# Nanobody variants against a DUF2141 domain-containing protein

The nanobody covers a long, partly hydrophobic loop on its target, a DUF2141 domain-containing protein from Alteromonadales, along with nearby strands and part of a second loop. All structures here, and the direction of every change in binding, are computed predictions that no measurement has confirmed.

Target: MKRMTLLTTLSLAFASNIALANSVTFTIEQVKNDKGTILAQLFKGATNYKAGKAVSAQQVKAKQGSISITFNNLEPGEYAIRYFHDENNNGKLETNMFGMPTEGYGYSNNAKGNFGPADYNDMKFTVSTTPITTQSTVSY

Starting nanobody: EVQLVESGGGLVQAGGSLRLSCAASGSIPKDNLMGWYRQAPGKQRVVVASISIEGITAYSNSVKGRFTISRDNAKNTVYLQMNSLKPEDTAVYYCWLKDDWAERYWGQGTQVTVSS

The two are predicted to dock like this:
Amino acid sequence: MKRMTLLTTLSLAFASNIALANSVTFTIEQVKNDKGTILAQLFKGATNYKAGKAVSAQQVKAKQGSISITFNNLEPGEYAIRYFHDENNNGKLETNMFGMPTEGYGYSNNAKGNFGPADYNDMKFTVSTTPITTQSTVSY
Amino acid sequence: EVQLVESGGGLVQAGGSLRLSCAASGSIPKDNLMGWYRQAPGKQRVVVASISIEGITAYSNSVKGRFTISRDNAKNTVYLQMNSLKPEDTAVYYCWLKDDWAERYWGQGTQVTVSS
């Protein structure tokens, strides 16, 4: 009397929700000098931008000319970037006594404000299935 | 968000005085700069005065000696005392507050009219 024990291996196929980890490389052009750092904030969507709620922020050493900042691990969607050249590393965009910037600053797509911050719709860009590169020229 | 509400505007004869107030509410940055711009009919907004949280002031040349800016930090309120008013001071006066990203929040404005 032969007893065969059948071992059934149940393979559970977990559907891994592979988040598409995309990136944007943001190139800042015409940086005036090597002083201090560049502070940049990435926003996902207009609501987060208006609330000042960045999904990512970076601080990199300033370098005269061109500097690139890469934001990794991004879900698909619309994004916007603001940045400034923090020449004295105090974490604040320097202004004169009337609130006008005296340090370099800018926005994605070279957006500009009118007596206030730039409009999200002028700043926005799309992250999808492939890495992207975008650029801005700093205003001094 | 920060909200700014101006008050104290009106009609005044030349040589008279007005006091403007601007109350800030909402998520006010601890270190902020507040001030006033004005816009005359058909002209761009121009600087008037500013005051830091520490009380350091600045004035445009056109108002220096006649206008005084002050603030009450406990009330998050800025004041503009306007003396020796001239018809050229006729404008909408806008209060503003600046944050660390140099973003300026603006009030709706208050009309000042100086008759000759």
């Amino acid at each position: 009397m032969k007893r065969m024990t059948l071992l059934t291996t149940l393979s559970l196929a977990f559907a891994s929700n592979i988040a598409l980890a995309n990136s944007v490389t943001f190139t800042i052009e015409q940086v005036k000098n090597d002083k201090g750092t560049i502070l940049a904030q990435l926003f996902k969507g207009a609501t987060n931008y208006k609330a000042g709620k960045a999904v990512s922020a970076q601080q990199v050493k300033a370098k005269q000319g061109s500097i690139s900042i890469t934001f990794n691990n991004l879900e698909p969607g619309e994004y916007a970037i603001r940045y400034f050249h923090d020449e004295n590393n105090n974490g604040k965009l320097e202004t004169n006594m009337f609130g006008m910037p005296t340090e370099g600053y800018g926005y994605s797509n070279n957006a500009k404000g009118n007596f206030g911050p730039a409009d999200y719709n002028d700043m926005k860009f799309t992250v999808s299935t492939t890495p992207i590169t975008t650029q801005s020229t700093v205003s001094y | 968000e920060v909200q700014l509400v101006e008050s104290g505007g009106g009609l005044v004869q030349a040589g008279g005085s007005l006091r403007l107030s601007c109350a800030a509410s909402g998520s006010i940055p601890k270190d902020n700069l507040m001030g006033w711009y004005r816009q005359a009919p058909g002209k761009q907004r121009v600087v008037v005065a500013s005051i830091s949280i520490e009380g350091i002031t600045a004035y445009s040349n056109s108002v220096k000696g006649r206008f005084t800016i002050s603030r009450d930090n406990a009330k998050n309120t800025v004041y503009l005392q306007m003396n020796s008013l001239k018809p050229e001071d006729t404008a909408v006066y806008y209060c503003w507050l600046k944050d660390d990203w140099a973003e300026r929040y603006w009030g709706q404005g208050t009309q000042v009219t100086v008759s000759s």

Numbering is sequential along each chain and follows no antibody scheme. The target's long loop includes Lys92, Met97, Phe98 and Gly99, the second loop carries Phe115 and Pro117, and Arg82 lies in a strand. Every replacement is in the nanobody. Each variant is built on and compared with the baseline, the best design so far.

## 1. Positions 52, 57 and 59

Glycine in place of Ser52, valine in place of Thr57 and leucine in place of Tyr59 are together expected to reduce affinity. The original CDR2 residues only graze target Met97 or Phe98, and the variant cannot be placed reliably on the target, so contacts do not explain the loss.

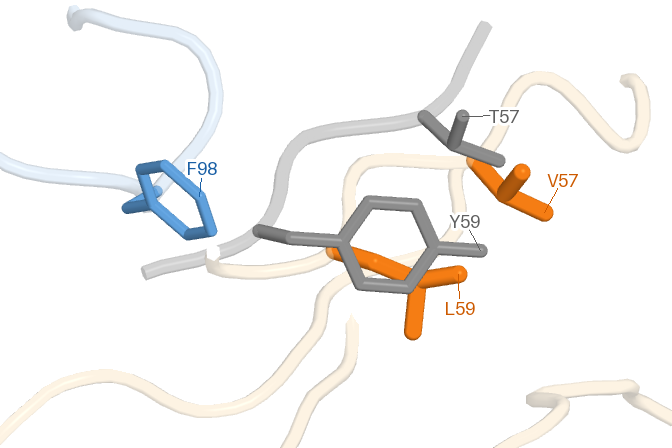
Valine in place of Thr57 and leucine in place of Tyr59 near target Phe98, with old side chains gray, new ones orange and target residues blue. The close-ups each come from a single predicted structure, whose polar contacts are dashed; the discussion ignores those that don't recur across predictions.

## 2. Positions 58, 100 and 103

With glycine in place of Ala58, glutamine in place of Asp100 and serine in place of Glu103, predicted binding is reduced. In CDR2, Ala58 rests on target Met97 and Phe98. In CDR3, Asp100 lies against target Lys92, and Glu103 forms a salt bridge with target Arg82. The new pose is uncertain, but losing a methyl contact and acidic groups beside basic residues may contribute.

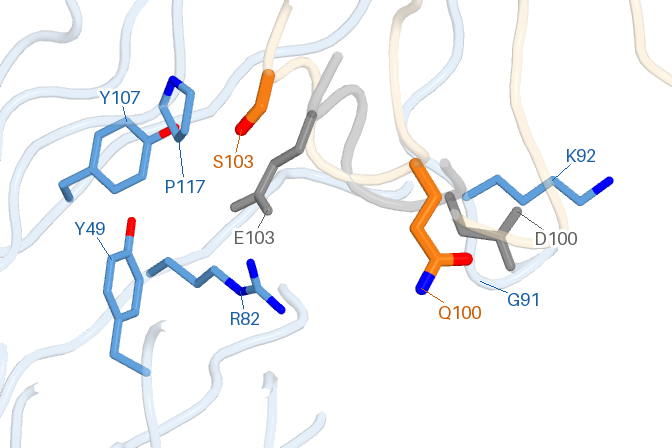
Glutamine in place of Asp100 and serine in place of Glu103, with target Arg82, Lys92 and Pro117.

## 3. Position 105

Isoleucine in place of Tyr105 is expected to enhance affinity, and it is carried forward. Neither side chain at this CDR3 position keeps a steady contact with the target, and nanobody Lys98 loses its contact with target Gly99. The contacts do not account for the gain.

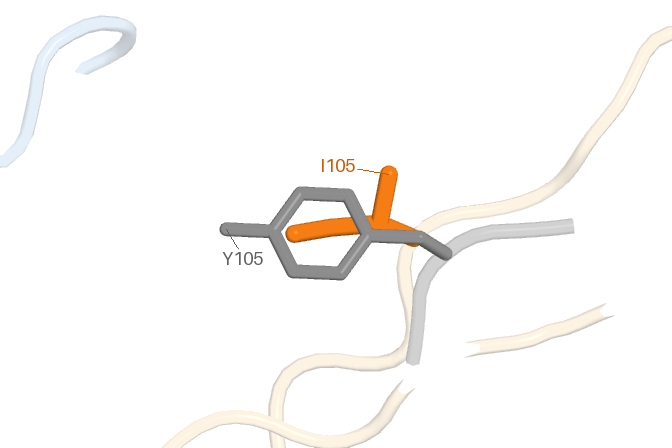
Isoleucine in place of Tyr105, with no target residue close enough to draw.

## 4. Positions 31, 50 and 100

A variant with asparagine in place of Asp31, threonine in place of Ser50 and tyrosine in place of Asp100 underperforms badly in silico. In the baseline, Asp31 of CDR1 forms a salt bridge with target Lys92, which Asp100 also touches, while Ser50 of CDR2 meets target Met97 and Phe98. No dependable pose emerges, but removing both negative charges beside the lysine is a plausible cost.

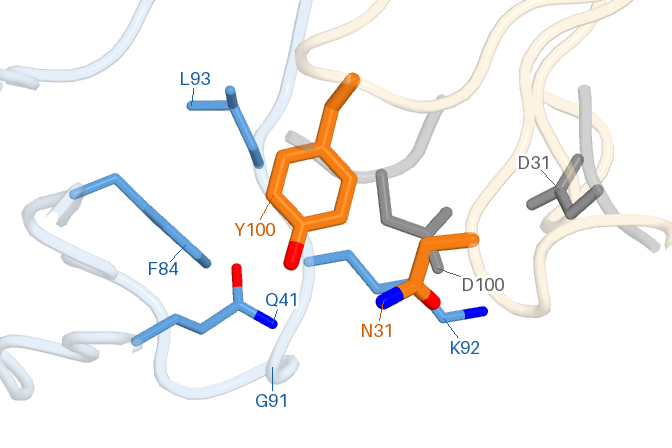
Tyrosine in place of Asp100 and asparagine in place of Asp31, with target Lys92 and Leu93.

## 5. Positions 52 and 56

Threonine in place of Ser52 and arginine in place of Ile56 leave predicted binding essentially unchanged, so the baseline stays. In CDR2, Thr52 settles against target Met97, which serine only brushes, while position 56 remains at the edge of that methionine. The closer contact brings no net benefit in this pairing.

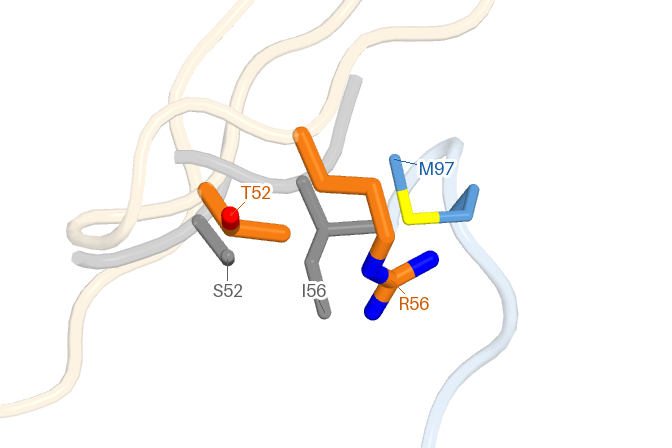
Threonine in place of Ser52 and arginine in place of Ile56, beside target Met97.

## 6. Position 50

Threonine in place of Ser50, on its own, is expected to reduce affinity. The serine hydrogen-bonds to the backbone of target Met97 and sits against target Phe98. Threonine keeps the hydroxyl but adds a methyl group, which may fit poorly in this baseline, although there is no reliable pose to show it.

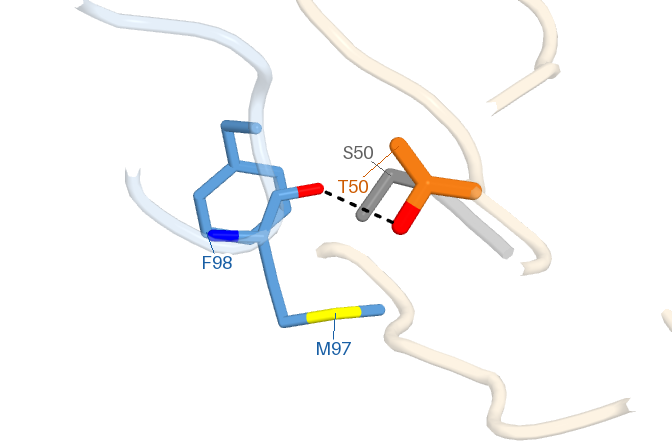
Threonine in place of Ser50, with target Met97 and Phe98.

## 7. Positions 31, 33 and 57

Predicted binding is greatly reduced with phenylalanine in place of Asp31, phenylalanine in place of Leu33 and isoleucine in place of Thr57. Leu33 of CDR1 lies against target Met97, which Thr57 barely reaches. The new contacts are unresolved, but Phe31 cannot keep the salt bridge to target Lys92, and a ring at 33 may crowd the target loop.

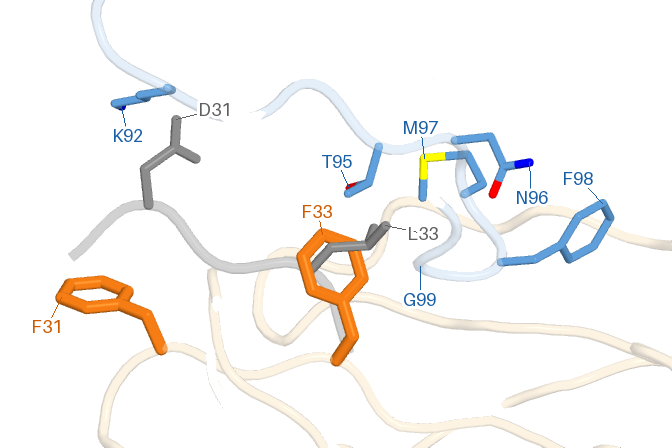
Phenylalanine in place of both Leu33 and Asp31, with target Lys92, Thr95 and Met97.

## 8. Positions 33 and 96

Phenylalanine in place of Leu33 with alanine in place of Trp96 is expected to reduce affinity sharply. In the baseline, Trp96 of CDR3 covers target Phe98 and Gly99, and Leu33 meets the adjacent Met97. The variant has no trustworthy pose. Alanine probably leaves a gap that the larger residue at 33 cannot fill.

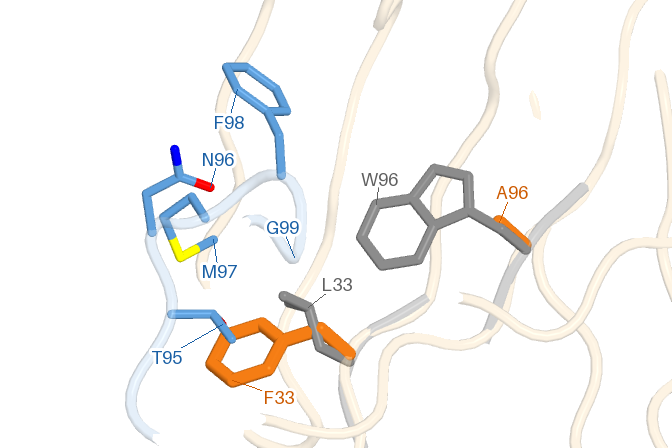
Phenylalanine in place of Leu33 and alanine in place of Trp96, laid onto the baseline's pose, with target Met97, Phe98 and Gly99.

## 9. Positions 50, 98 and 104

Combining threonine in place of Ser50, alanine in place of Lys98 and tryptophan in place of Arg104 outperforms the baseline in silico. All three are carried forward.

In CDR3, Arg104 hydrogen-bonds to the backbone of target Phe98 and touches Gly99. Trp104 instead bonds to the backbone of target Gly99 and spreads over Gly99, Met100, Phe115 and Gly116. Nanobody Ala98 gives up the lysine's contact with target Thr95. Thr50 keeps the hydrogen bond to target Met97 and shifts its packing from Phe98 to that methionine, which nanobody Ile56 now also presses against. The broad tryptophan ring plausibly helps, but its share is not isolated.

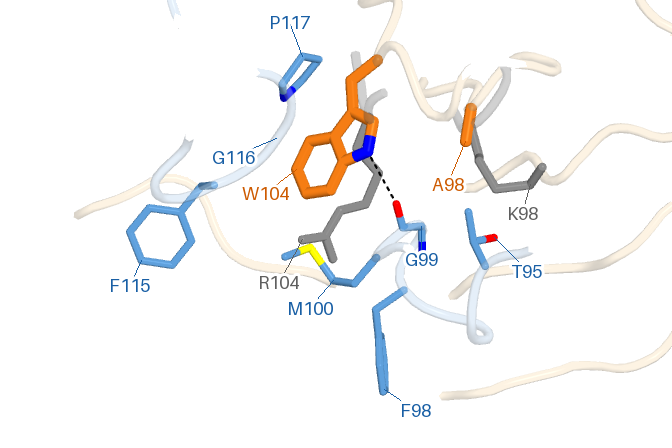
Tryptophan in place of Arg104 and alanine in place of Lys98, with target Thr95, Gly99, Met100 and Phe115.

## 10. Positions 31 and 33

With serine in place of Asp31 and tyrosine in place of Leu33, predicted binding is reduced. Ser31 loses the salt bridge and hardly reaches target Lys92, while Tyr33 trades close contact with target Met97 for a glancing one with Thr95. Nanobody Glu103 and Trp104 also lose packing against target Arg82 and Gly116, respectively. A looser hold by CDR1 is the likely cause.

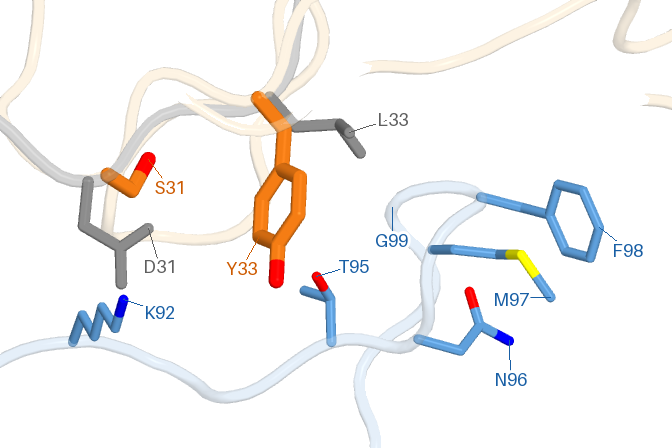
Tyrosine in place of Leu33 and serine in place of Asp31, with target Lys92, Thr95 and Met97.

## 11. Positions 52 and 103

Threonine in place of Ser52 and valine in place of Glu103 improve predicted binding, and both join the baseline. Thr52 again closes on target Met97. Val103 keeps the contact with target Pro117 but gives up the salt bridge to Arg82, and nanobody Trp101 and Trp104 lose touch with target Leu39 and Gly116, respectively. A small nonpolar side chain may suit the proline ring and avoid the cost of desolvating a charge, though neither replacement is tested alone.

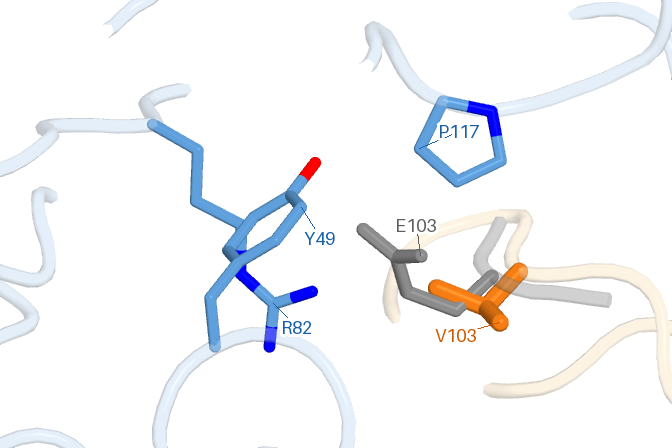
Valine in place of Glu103, with target Tyr49, Arg82 and Pro117.

## 12. Positions 32, 33 and 51

Tryptophan in place of Asn32, valine in place of Leu33 and threonine in place of Ile51 are expected to reduce affinity greatly. Before and after, position 32 in CDR1 has no lasting target contact, and position 51 in CDR2 only skims target Met97. The clearest change is at 33, where valine merely grazes target Thr95 and Met97, suggesting that it is too short to stand in for leucine.

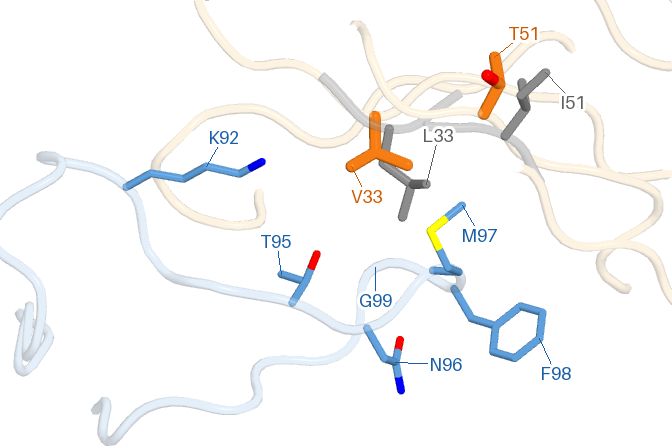
Valine in place of Leu33 and threonine in place of Ile51, with target Thr95 and Met97.

## 13. Positions 52, 103 and 104

A variant carrying asparagine in place of Thr52, arginine in place of Val103 and lysine in place of Trp104 underperforms by a wide margin in silico. Asn52 slips away from target Met97. Lys104 loses the tryptophan's hydrogen bond and packing, and only brushes target Phe98 and Gly99. Arg103 stays on target Pro117 and gains a hydrogen bond to the backbone of target Lys50, apparently too little to compensate.

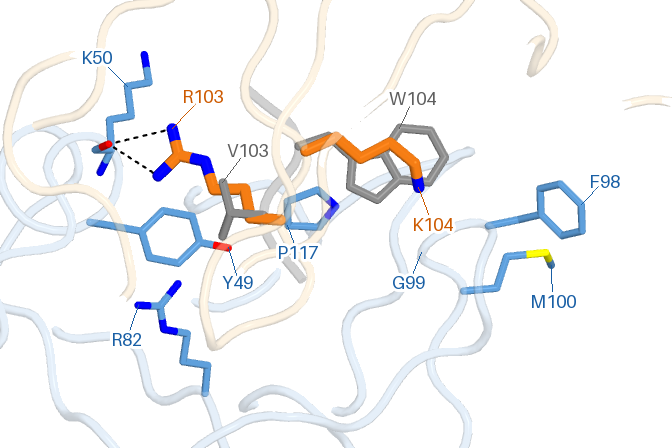
Lysine in place of Trp104 and arginine in place of Val103, with target Lys50, Gly99, Met100 and Pro117.

## 14. Positions 33, 51 and 104

Predicted binding is sharply reduced by isoleucine in place of Leu33, tyrosine in place of Ile51 and tyrosine in place of Trp104. Leu33 against target Met97 and Trp104 over target Gly99 and Met100 both give way to related side chains, so exact shape may matter. The pose is uncertain, however, and added bulk at 51 could also be responsible.

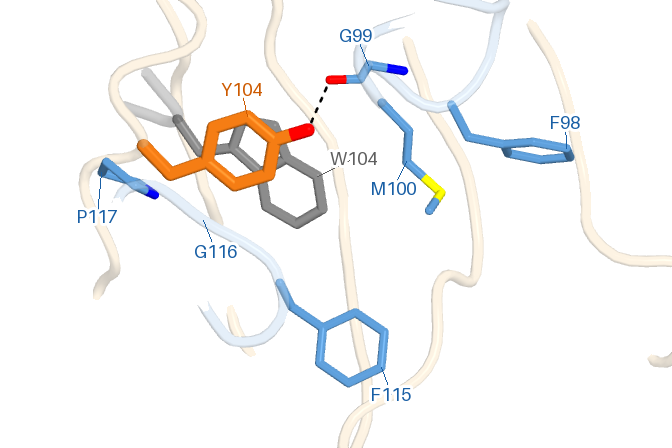
Tyrosine in place of Trp104, with target Gly99, Met100 and Phe115.

## 15. Position 33

Valine in place of Leu33 alone is expected to reduce affinity greatly. The variant cannot be positioned with confidence, but the result isolates this site and could account for much of the loss in variant 12. Leucine's length and branching probably fit target Met97 in a way that valine's do not.

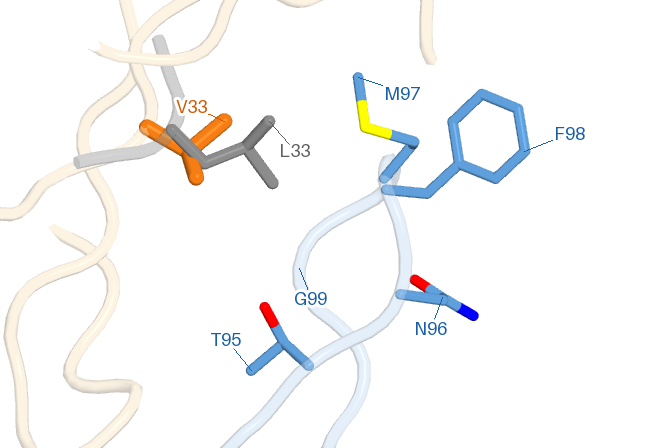
Valine in place of Leu33, with target Thr95, Met97 and Phe98.

## 16. Position 50

Serine in place of Thr50 strongly reduces predicted binding. Serine keeps the hydrogen bond to the backbone of target Met97 but no longer packs against that residue, while nanobody Trp101 regains target Leu39. The threonine methyl group therefore seems valuable here. Variant 6 shows the opposite preference, so its value appears to depend on the other replacements adopted since.

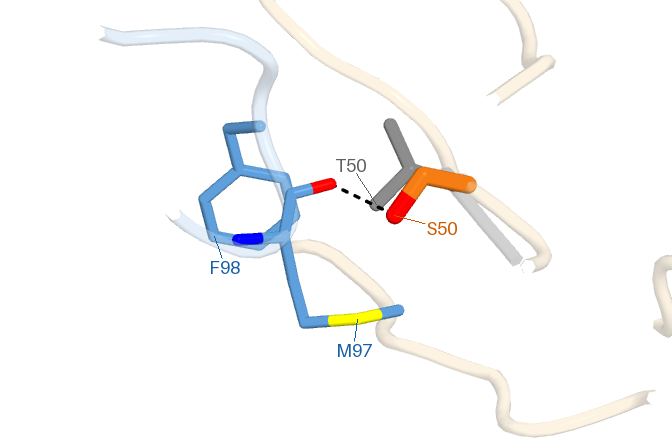
Serine in place of Thr50, with target Met97 and Phe98.

## 17. Positions 50 and 104

With serine in place of Thr50 and arginine in place of Trp104, the variant underperforms heavily in silico. Starting contacts return: Ser50 lies against target Phe98, Arg104 bonds to that residue's backbone, and framework Trp106 bonds to the backbone of target Phe115. These apparently fail to replace Thr50's packing on target Met97 and Trp104's on target Met100. Nanobody Asp31 also loses a backbone hydrogen bond to target Lys92.

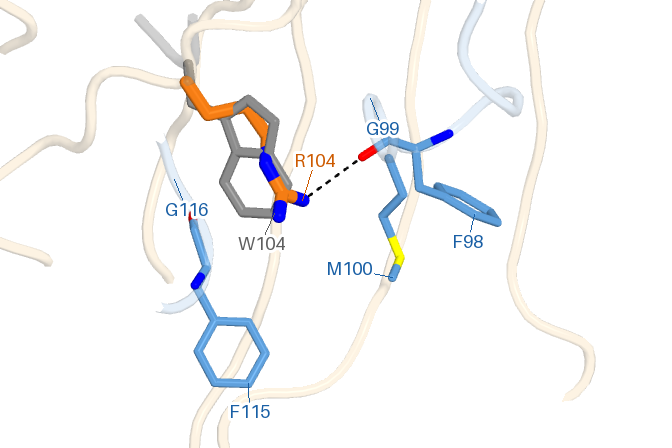
Arginine in place of Trp104, with target Phe98, Gly99, Met100 and Phe115.

## 18. Positions 100, 103 and 104

Glutamine in place of Asp100, threonine in place of Val103 and arginine in place of Trp104 are expected to reduce affinity markedly. They remove a negative charge beside target Lys92, add polarity beside target Pro117 and take the ring away from target Gly99 and Met100. Any of these could contribute to the large loss, and no reliable pose distinguishes them.

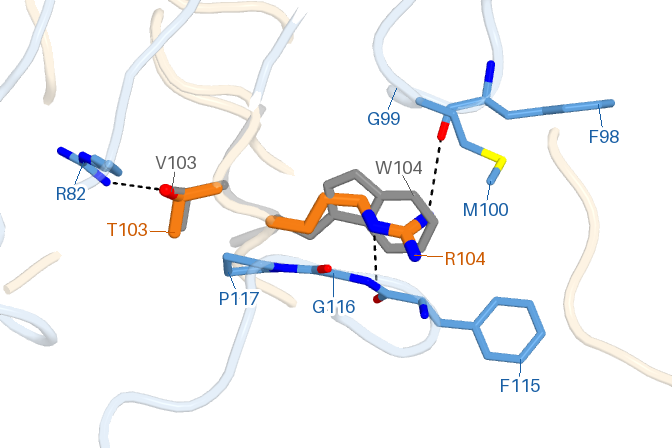
Arginine in place of Trp104 and threonine in place of Val103, with target Gly99, Met100 and Pro117.

## What this target wants from a binder

The best design is variant 11, which differs from the start by Thr50, Thr52, Ala98, Val103, Trp104 and Ile105. It far outperforms the starting nanobody in silico, and its interface is modelled with moderate confidence.

Final nanobody: EVQLVESGGGLVQAGGSLRLSCAASGSIPKDNLMGWYRQAPGKQRVVVATITIEGITAYSNSVKGRFTISRDNAKNTVYLQMNSLKPEDTAVYYCWLADDWAVWIWGQGTQVTVSS

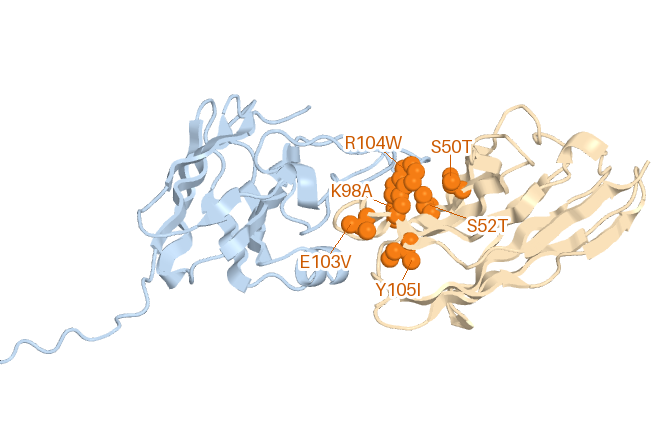
The final complex, with the target pale blue, the nanobody pale orange and side chains that differ from the start as orange spheres.

The predictions favor a close, largely nonpolar fit around target Met97 to Met100, anchored by hydrogen bonds to the loop's backbone from nanobody Tyr37, Thr50 and Trp104. Nanobody Leu33, Thr50, Thr52 and Ala58 surround target Met97, while Val47 and Trp96 meet target Phe98. The most direct evidence here supports leucine over valine at 33, and threonine over serine at 50, the latter only alongside the later replacements.

Combined variants point to tryptophan at 104, a small nonpolar residue at 103 against target Pro117, and aspartates at 31 and 100 beside target Lys92. Isoleucine is favored over tyrosine at 105 for reasons the contacts do not reveal. Nanobody Trp101 covers the target strands at Gln41 and Arg82 to Phe84, but is never varied.

The predictions argue against reshaping Leu33, removing the acidic groups near target Lys92, and giving up Trp96 or Trp104, although most of these changes are seen only together with others.